Researcher: A tyrosine set between a threonine and an isoleucine marks the strand our nanobody lies against. The target is a DDE-type integrase/transposase/recombinase from Lactobacillaceae, possibly just one domain of it.

The target sequence is: HLHDLSGVWQTDITYIQLTNHKWVYLATVLDPEKRKVLGYKIGNTRTAELATSALQMALDKHRKPLIIHSDMGSQYTSAEFNIKCQNYGLKHSYSLKGHPYDNG

The starting nanobody is: QVQLQESGGGLVQPGGSLRLSCAASGSTFNVKLMGWYRQPPGKQREWVATIFANILDLYADSVKGRFAISRDNAKNTVYLQMNDLKPEDTAVYYCNAKRRRSSSWGQGTQVTVSS

The predicted pose of the binder on its target:
């Protein structure tokens, strides 16, 4: 059945504001159906490496999904992120304007 | 939009403890990133702690080891357990819920650490 191969994972980068002029970024990978965080990485810059590090943590601990879903941020359209998806045989889907895969 | 209400502030002596609560309501329950900030007298608001999805908790260096953030999804409530309180912890404490494109703040609760 479809879910025997895993489902869809959602990945995103958000920020945690420390001061008016300082932030840290939190990259996450989640299974939205199970409401489970599968991977994360904290960093000072919003980069493809931050995104791939969070994804790698999830892949190290869990059976891979069929689909990884993200927005179209530059970290997710990057060659680095998409090469990692290809290396694991993941299909990369993107949210477009008006296509909600997140709830905050 | 998520609506937040803090409670549990008060006056406490140095070395004491308080537990702050932040009840979330409105458009709801699935806000995964919540946290606490504080504004000391005459200073800018500063980050204290963040919880993501009940399994990742992060702390400012100044409170690490003394404060603990937790979340009860059944009650839509985030807590900040504050132990070994010091005068420099005196501030208005604000709860924050962050969504992808928006952030919600509570009204704040005063914590005063003084003898």
């Amino acid at each position: 059945h479809l879910h025997d191969l895993s489902g869809v994972w959602q990945t995103d980068i958000t920020y945690i504001q420390l001061t008016n002029h300082k932030w840290v970024y939190l990259a996450t990978v989640l299974d939205p159906e199970k409401r489970k965080v599968l991977g994360y990485k904290i960093g000072n810059t919003r980069t493809a490496e931050l995104a791939t590090s969070a994804l790698q943590m999830a892949l190290d601990k869990h059976r891979k999904p069929l689909i990884i879903h993200s927005d179209m941020g530059s970290q997710y359209t990057s060659a680095e992120f998409n090469i990692k998806c290809q290396n694991y045989g993941l299909k990369h889907s993107y949210s477009l304007k008006g296509h909600p895969y997140d709830n905050g | 939009q998520v609506q937040l209400q803090e409670s549990g502030g008060g006056l406490v002596q140095p070395g004491g403890s308080l537990r702050l609560s932040c009840a979330a309501s409105g458009s709801t329950f699935n806000v995964k990133l919540m946290g606490w900030y504080r504004q000391p007298p005459g200073k800018q608001r500063e980050w204290v702690a963040t919880i993501f999805a009940n399994i990742l908790d992060l702390y400012a260096d100044s409170v690490k080891g003394r404060f603990a953030i937790s979340r009860d999804n059944a009650k839509n409530t985030v807590y900040l357990q504050m132990n070994d309180l010091k005068p420099e912890d005196t501030a208005v404490y604000y709860c924050n819920a962050k969504r992808r494109r928006s952030s919600s703040w509570g009204q704040g609760t005063q914590v005063t650490v003084s003898s």

How do they meet?

Modeller: All structures and binding changes here are a model's predictions, not observations. Numbering is sequential along each chain, not by an antibody scheme. The binder's framework Tyr37 and Trp47 hydrogen-bond to the backbone of target Gln17 and Leu18. CDR2 covers a largely hydrophobic patch including target Leu26, Leu30, Val37 and Tyr40, while CDR3 reaches that tyrosine, target Tyr15. Each round makes substitutions in the parent sequence, the best binder so far, and is compared with it.

Researcher: The opening round pairs N30G in CDR1 with R100G in CDR3. Asn30 has no lasting contact, and Arg100 grazes target Asp12. How would you characterise the impact on the bound state?

Modeller: Its predicted stability is essentially unaltered, so the parent stays. The pose shifts and neither glycine holds a contact, suggesting that the old side chains contribute little.

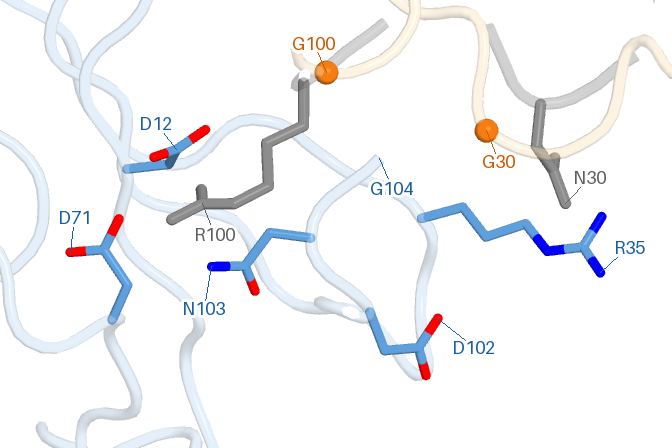
R100G and N30G near target Asp12, Arg35 and Asn103, with old side chains gray, new ones orange and target residues blue. Throughout, dashed lines are the polar contacts of just the one model drawn; some don't hold up in repeat predictions, and the text doesn't count them.

Researcher: Would the binder bind better or worse after N30L and R99S? Neither Asn30 nor CDR3's Arg99 steadily touches the target.

Modeller: Neither, it is predicted to be similar. Leu30 of the binder meets target Asn103, but a polar loop residue probably offers leucine little hydrophobic surface. Ser99 stays clear.

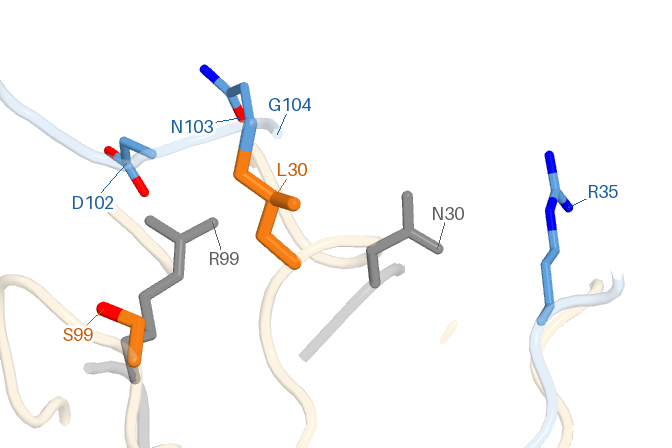
N30L and R99S with target Arg35, Asp102 and Asn103.

Researcher: Take F29W in CDR1 and A53F in CDR2. Phe29 makes no contact, and Ala53 brushes target Val37. Do they strengthen, weaken or preserve binding?

Modeller: They preserve it, by this estimate. Trp29 stays clear, Phe53 rests on target Leu30, and binder Leu33 reaches target Thr14. The contacts don't explain why this brings no gain.

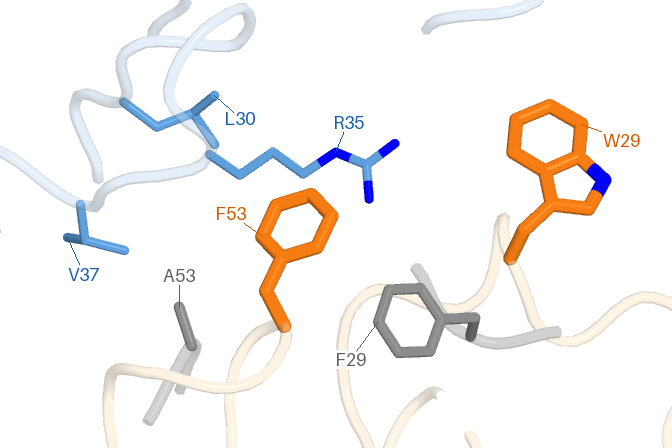
A53F and F29W with target Leu30, Arg35 and Val37.

Researcher: CDR2's Thr50 lies against target Ile16, and CDR3's Lys98 both packs and hydrogen-bonds with target Tyr15. Quick check on T50L with K98Y: gain, loss or wash?

Modeller: A predicted wash. The pose shifts, with Leu50 still on target Ile16 but Tyr98 disengaged. Binder Trp47 leaves target Ile16, while binder Leu33 gains target Thr14 and Ile16, and binder Ile55 gains target Tyr40. These changes may cancel.

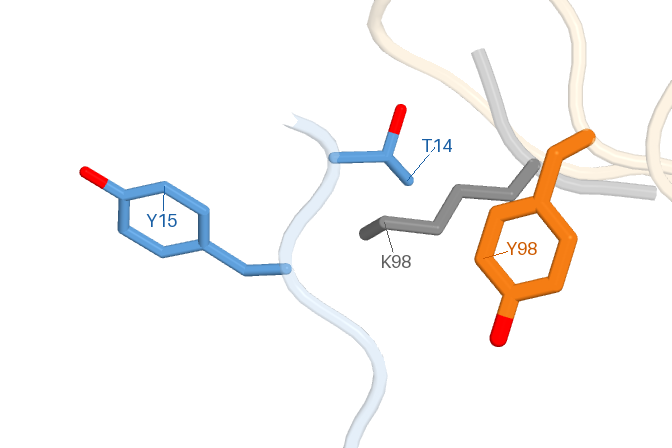
K98Y with target Thr14 and Tyr15.

Researcher: Assume F29G and N30M are introduced, replacing CDR1 residues without stable contacts. Is binding predicted to drop?

Modeller: No, it is predicted to stay level. Met30 leans on target Arg35 and Gly29 touches nothing. Both positions seem peripheral, and we still have the starting parent.

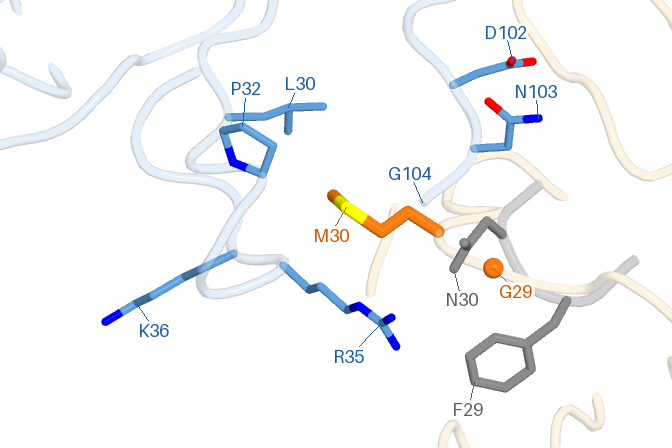
N30M and F29G with target Arg35, Lys36 and Asn103.

Researcher: In CDR2, Ile55 sits on target Val37, and Leu56 on target Leu26 and Tyr40. Is binding impaired by I55D with L56Y?

Modeller: Yes, severely in the prediction, so the pair is dropped. No reliable pose emerges. A charge against valine or a bulky ring in leucine's place could each be responsible.

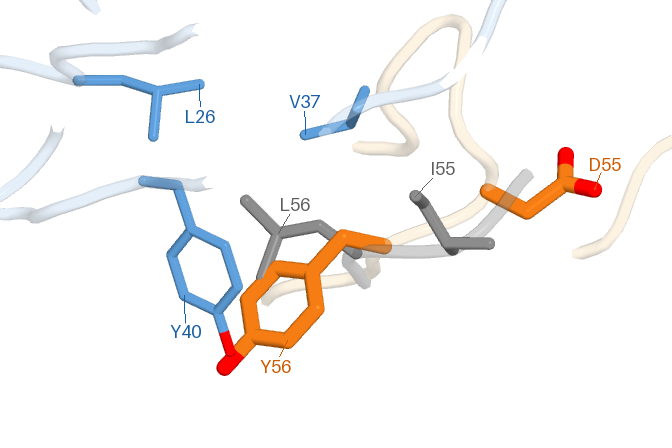
L56Y and I55D laid onto the parent's pose, with target Leu26, Val37 and Tyr40.

Researcher: How do F29K and I55L affect the bound state? Phe29 is free of the target, while Ile55 contacts target Val37.

Modeller: It is predicted to be stabilised, and this becomes the parent sequence. Leu55 keeps target Val37 and adds Lys36, perhaps because branching farther from the backbone extends its reach. Lys29 touches nothing, so leucine is the likelier contributor, though it isn't isolated.

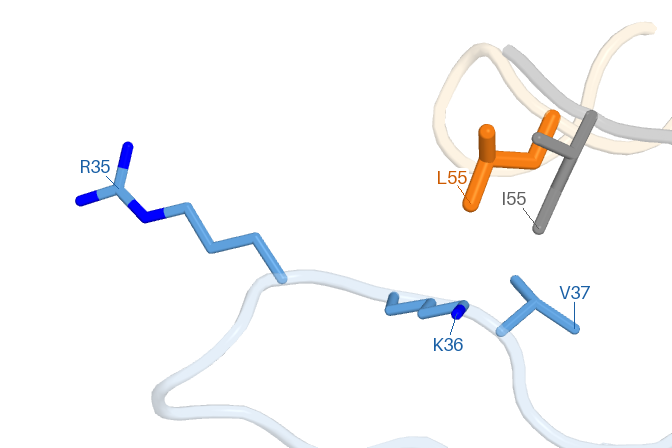
I55L with target Arg35, Lys36 and Val37.

Researcher: Is binding better or worse after R99K and S102K, at CDR3 positions that lack regular contacts?

Modeller: It should be similar, says the model, so the parent stands. Neither lysine engages. Binder Lys98 gains a hydrogen bond to target Tyr15's backbone, possibly offset by binder Arg101 approaching the like-charged target Arg46.

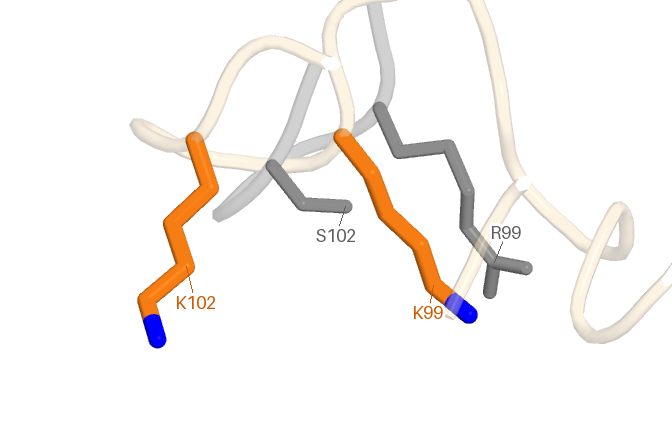
R99K and S102K, with no target residue close enough to draw.

Researcher: What is your best estimate for A53R with L56T? Ala53 skims target Val37, and Leu56 covers target Leu26 and Tyr40.

Modeller: They weaken binding greatly, by this estimate, and are discarded. The complex has no dependable pose. Threonine may be too short and polar for this patch, or arginine may put charge where it is unwelcome.

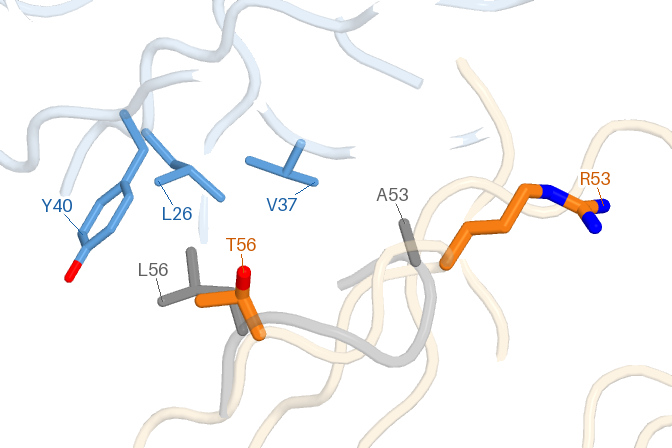
L56T and A53R laid onto the parent's pose, with target Leu26, Val37 and Tyr40.

Researcher: CDR2's Phe52 spans target Leu26, Thr28, Leu30 and Val37, and Ala53 just reaches that valine. F52Y with A53L: gain, loss or wash?

Modeller: A predicted gain, and both enter the parent sequence. Tyr52 stays on target Thr28 and Val37 and hydrogen-bonds to the threonine, while Leu53 takes over target Leu30. Binder Leu33, Gln44 and Leu55 also pick up target Thr14, the Asn20 backbone and Arg35, respectively. Tyrosine plausibly suits a polar spot amid hydrophobic surface, but the credit belongs to the pair.

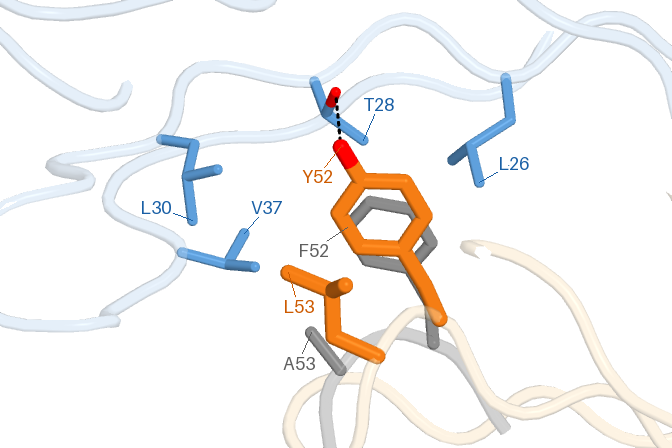
F52Y and A53L with target Leu26, Thr28, Leu30 and Val37.

Researcher: Suppose we make L55W and L56F. Leu55 now lies along target Arg35, Lys36 and Val37, and Leu56 against target Leu26 and Tyr40. Is binding predicted to drop?

Modeller: Yes, it is predicted to drop sharply, so the leucines stay. Phe56 keeps both partners, but Trp55 retains only target Val37. Binder Tyr52 loses its hydrogen bond and binder Leu53 leaves target Leu30, suggesting that the rings displace the loop.

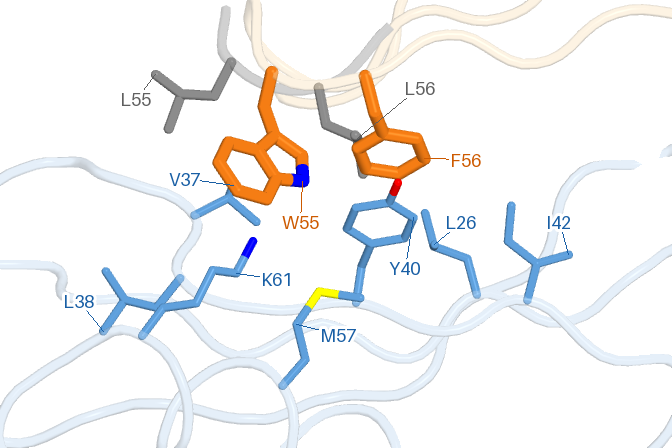
L55W and L56F with target Leu26, Val37 and Tyr40.

Researcher: Is binding impaired by L33W with L55M? CDR1's Leu33 touches target Thr14, and Leu55 runs along target Arg35 to Val37.

Modeller: Yes, heavily in the model, and the parent is retained. Trp33 adds target Leu26 and Thr28, and Met55 adds target Leu30. However, binder Tyr52 loses target Thr28 altogether and binder Thr50 loses target Ile16. Tryptophan may be taking the tyrosine's space, so extra contact need not mean better fit.

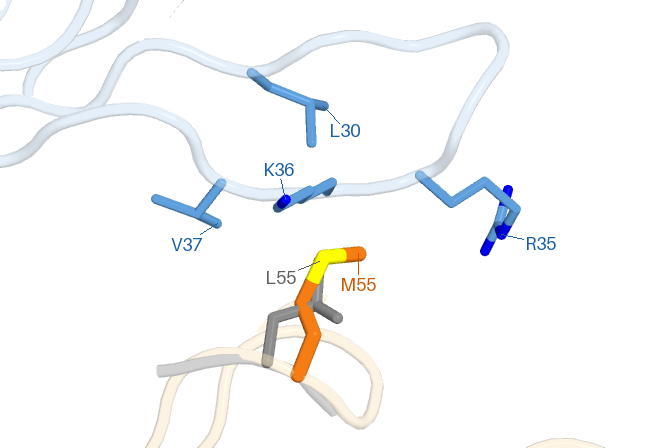
L55M with target Leu30, Arg35, Lys36 and Val37.

Researcher: How would you characterise L55I with L58I in CDR2? Leu55 contacts target Arg35 to Val37, and Leu58 contacts target Leu26, Tyr40 and Ile42.

Modeller: The modelled bound state is destabilised, so neither is kept. Ile55 holds only target Lys36, and Ile58 only target Ile42. Binder Gln44 and Leu53 also lose their partners. Isoleucine is just as hydrophobic as leucine, so shape is the likely issue.

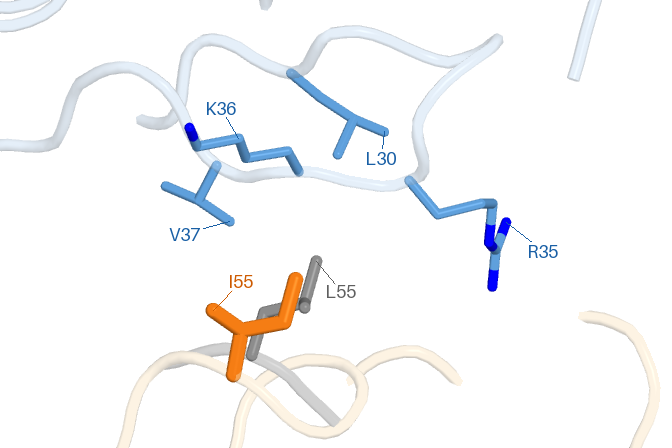
L55I with target Leu30, Arg35, Lys36 and Val37.

Researcher: CDR1's Lys32 is only just within reach of target Asp12, and CDR3's Arg101 has no steady partner. Better or worse after K32E and R101Y?

Modeller: Neither, by prediction, and the parent stands. Glu32 hydrogen-bonds to target Thr14 but sits near the like-charged Asp12, which forms a salt bridge with binder Arg100. Tyr101 stays clear. Binder Tyr52 gains target Leu26, while binder Leu33 and Leu53 disengage. The trades apparently balance.

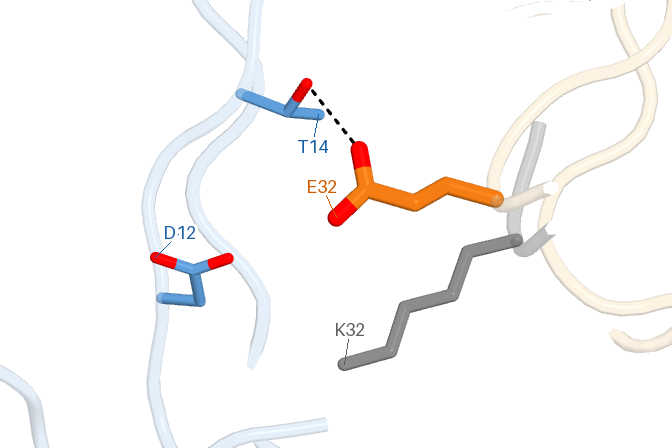
K32E with target Asp12 and Thr14.

Researcher: Do N54G and D57P strengthen, weaken or preserve binding? Both replace CDR2 residues with no sustained target contact.

Modeller: They strengthen it, by this estimate, and join the parent sequence. Neither new residue touches the target, but binder Tyr52 regains target Leu26. Glycine permits tight turns and proline restricts the backbone, so together they may favor the loop's bound shape.

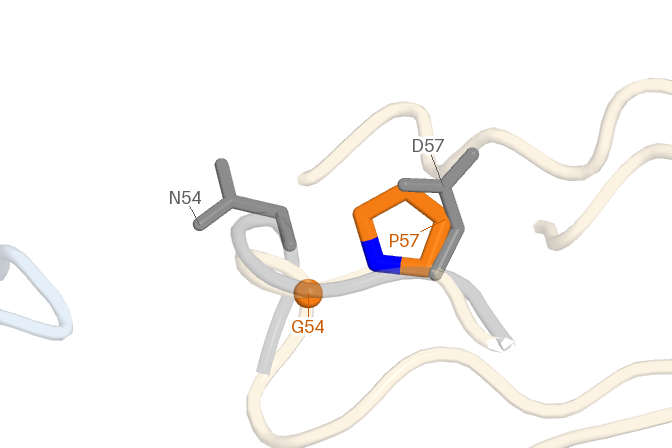
N54G and D57P, with no target residue near enough to show.

Researcher: In CDR3, Lys98 rests on target Tyr15 and Ser103 is unengaged. K98Q with S103N: gain, loss or wash?

Modeller: A computed wash, so they aren't carried forward. Gln98 still lies on target Tyr15 and hydrogen-bonds to its backbone, while the binder's Asn103 grazes target Tyr15 and Gln17. A positive charge at position 98 seems unnecessary.

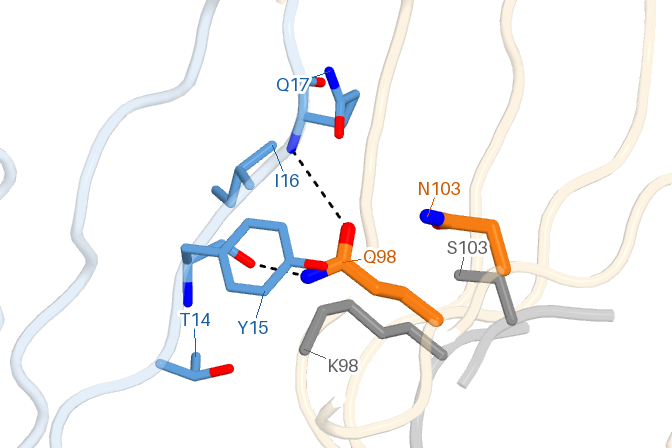
K98Q and S103N with target Tyr15, Ile16 and Gln17.

Researcher: Assume N30L and Y52L are introduced. Asn30 has no partner, while Tyr52 covers target Leu26, Thr28 and Val37 and hydrogen-bonds to the threonine. Is binding predicted to drop?

Modeller: Yes, it is predicted to fall steeply, and the parent stays. Leu52 only packs against target Thr28, with no hydrogen bond. Binder Leu30 touches nothing and was tolerated earlier, so losing the broad ring and its hydroxyl is the probable cause.

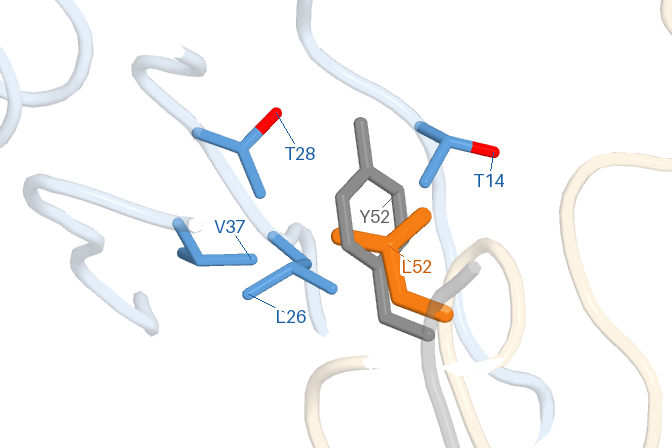
Y52L with target Thr14, Leu26, Thr28 and Val37.

Researcher: Is binding impaired by T28L with S103N? The binder's Thr28, in CDR1, and Ser103 both lack persistent contacts.

Modeller: No, it is predicted to be preserved, leaving the parent unchanged. Neither replacement engages, presumably because both lie outside the interface.

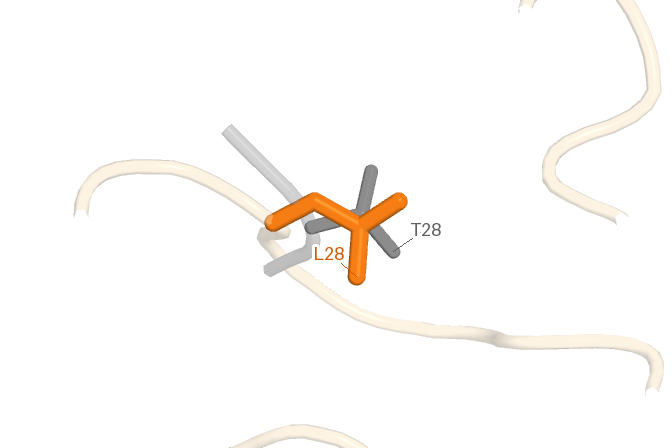
T28L, with no target residue within drawing range.

Researcher: Leu33 sits on target Thr14, and Arg100 brushes target Pro100. What do L33F and R100A do to the bound state?

Modeller: It is predicted to be destabilised, so we keep the parent. Phe33 adds target Ile16, Ala100 is unengaged, and binder Lys98 hydrogen-bonds to target Tyr15. Binder Tyr52 moves onto target Thr14, losing Val37 and its bond to Thr28, while binder Leu58 leaves target Ile42. Removing Arg100 was tolerated before, so I suspect the ring at 33 disturbs the tyrosine.

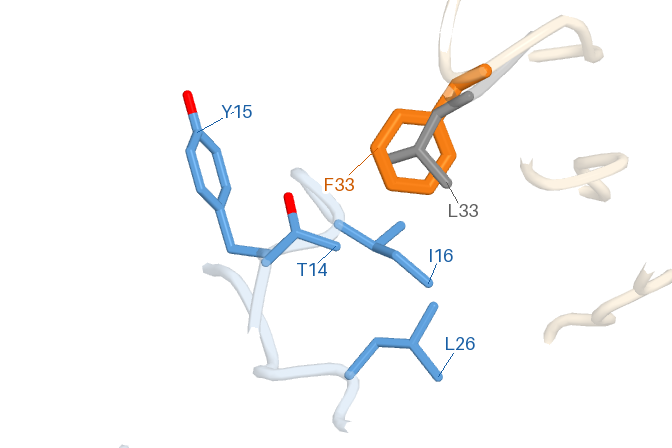
L33F with target Thr14, Tyr15, Ile16 and Leu26.

Researcher: Which design is best overall?

Modeller: The one carrying F29K, F52Y, A53L, N54G, I55L and D57P. It is predicted to bind far better than the start, with a confidently modelled interface.

Its sequence is: QVQLQESGGGLVQPGGSLRLSCAASGSTKNVKLMGWYRQPPGKQREWVATIYLGLLPLYADSVKGRFAISRDNAKNTVYLQMNDLKPEDTAVYYCNAKRRRSSSWGQGTQVTVSS

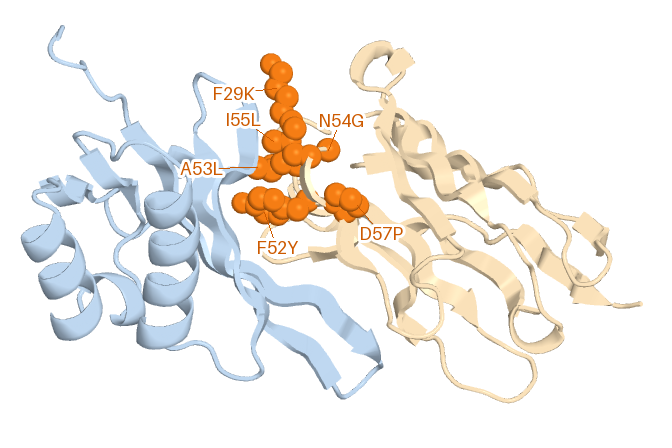
The whole final complex, with the target pale blue, the binder pale orange and side chains that differ from the start as orange spheres.

Researcher: So what does this target want from a binder?

Modeller: The predictions favor a closely fitted CDR2 on its hydrophobic strands. Binder Tyr52 covers target Leu26 and Val37 and hydrogen-bonds to Thr28. Leucines surround it: 53 on target Leu30, 55 along target Arg35 to Val37, 56 on target Val37 and Tyr40, and 58 on target Leu26 and Ile42. Gly54 and Pro57 may shape that loop.

Framework Tyr37, Gln44 and Trp47, never varied, hydrogen-bond to the target backbone at Gln17, Asn20 and Leu18. Binder Leu33 rests on target Thr14. Binder Lys32 pairs with target Asp12 and Lys98 lies on target Tyr15, though both lysines appear replaceable, as do positions 28 to 30 and the other CDR3 residues tried.

Since substitutions came in pairs, individual blame is inferred. Still, the predictions argue against charge at 53 or 55, rings at 33, 55 or 56, threonine at 56, isoleucine at 55 or 58, and a small aliphatic side chain in place of the ring at 52.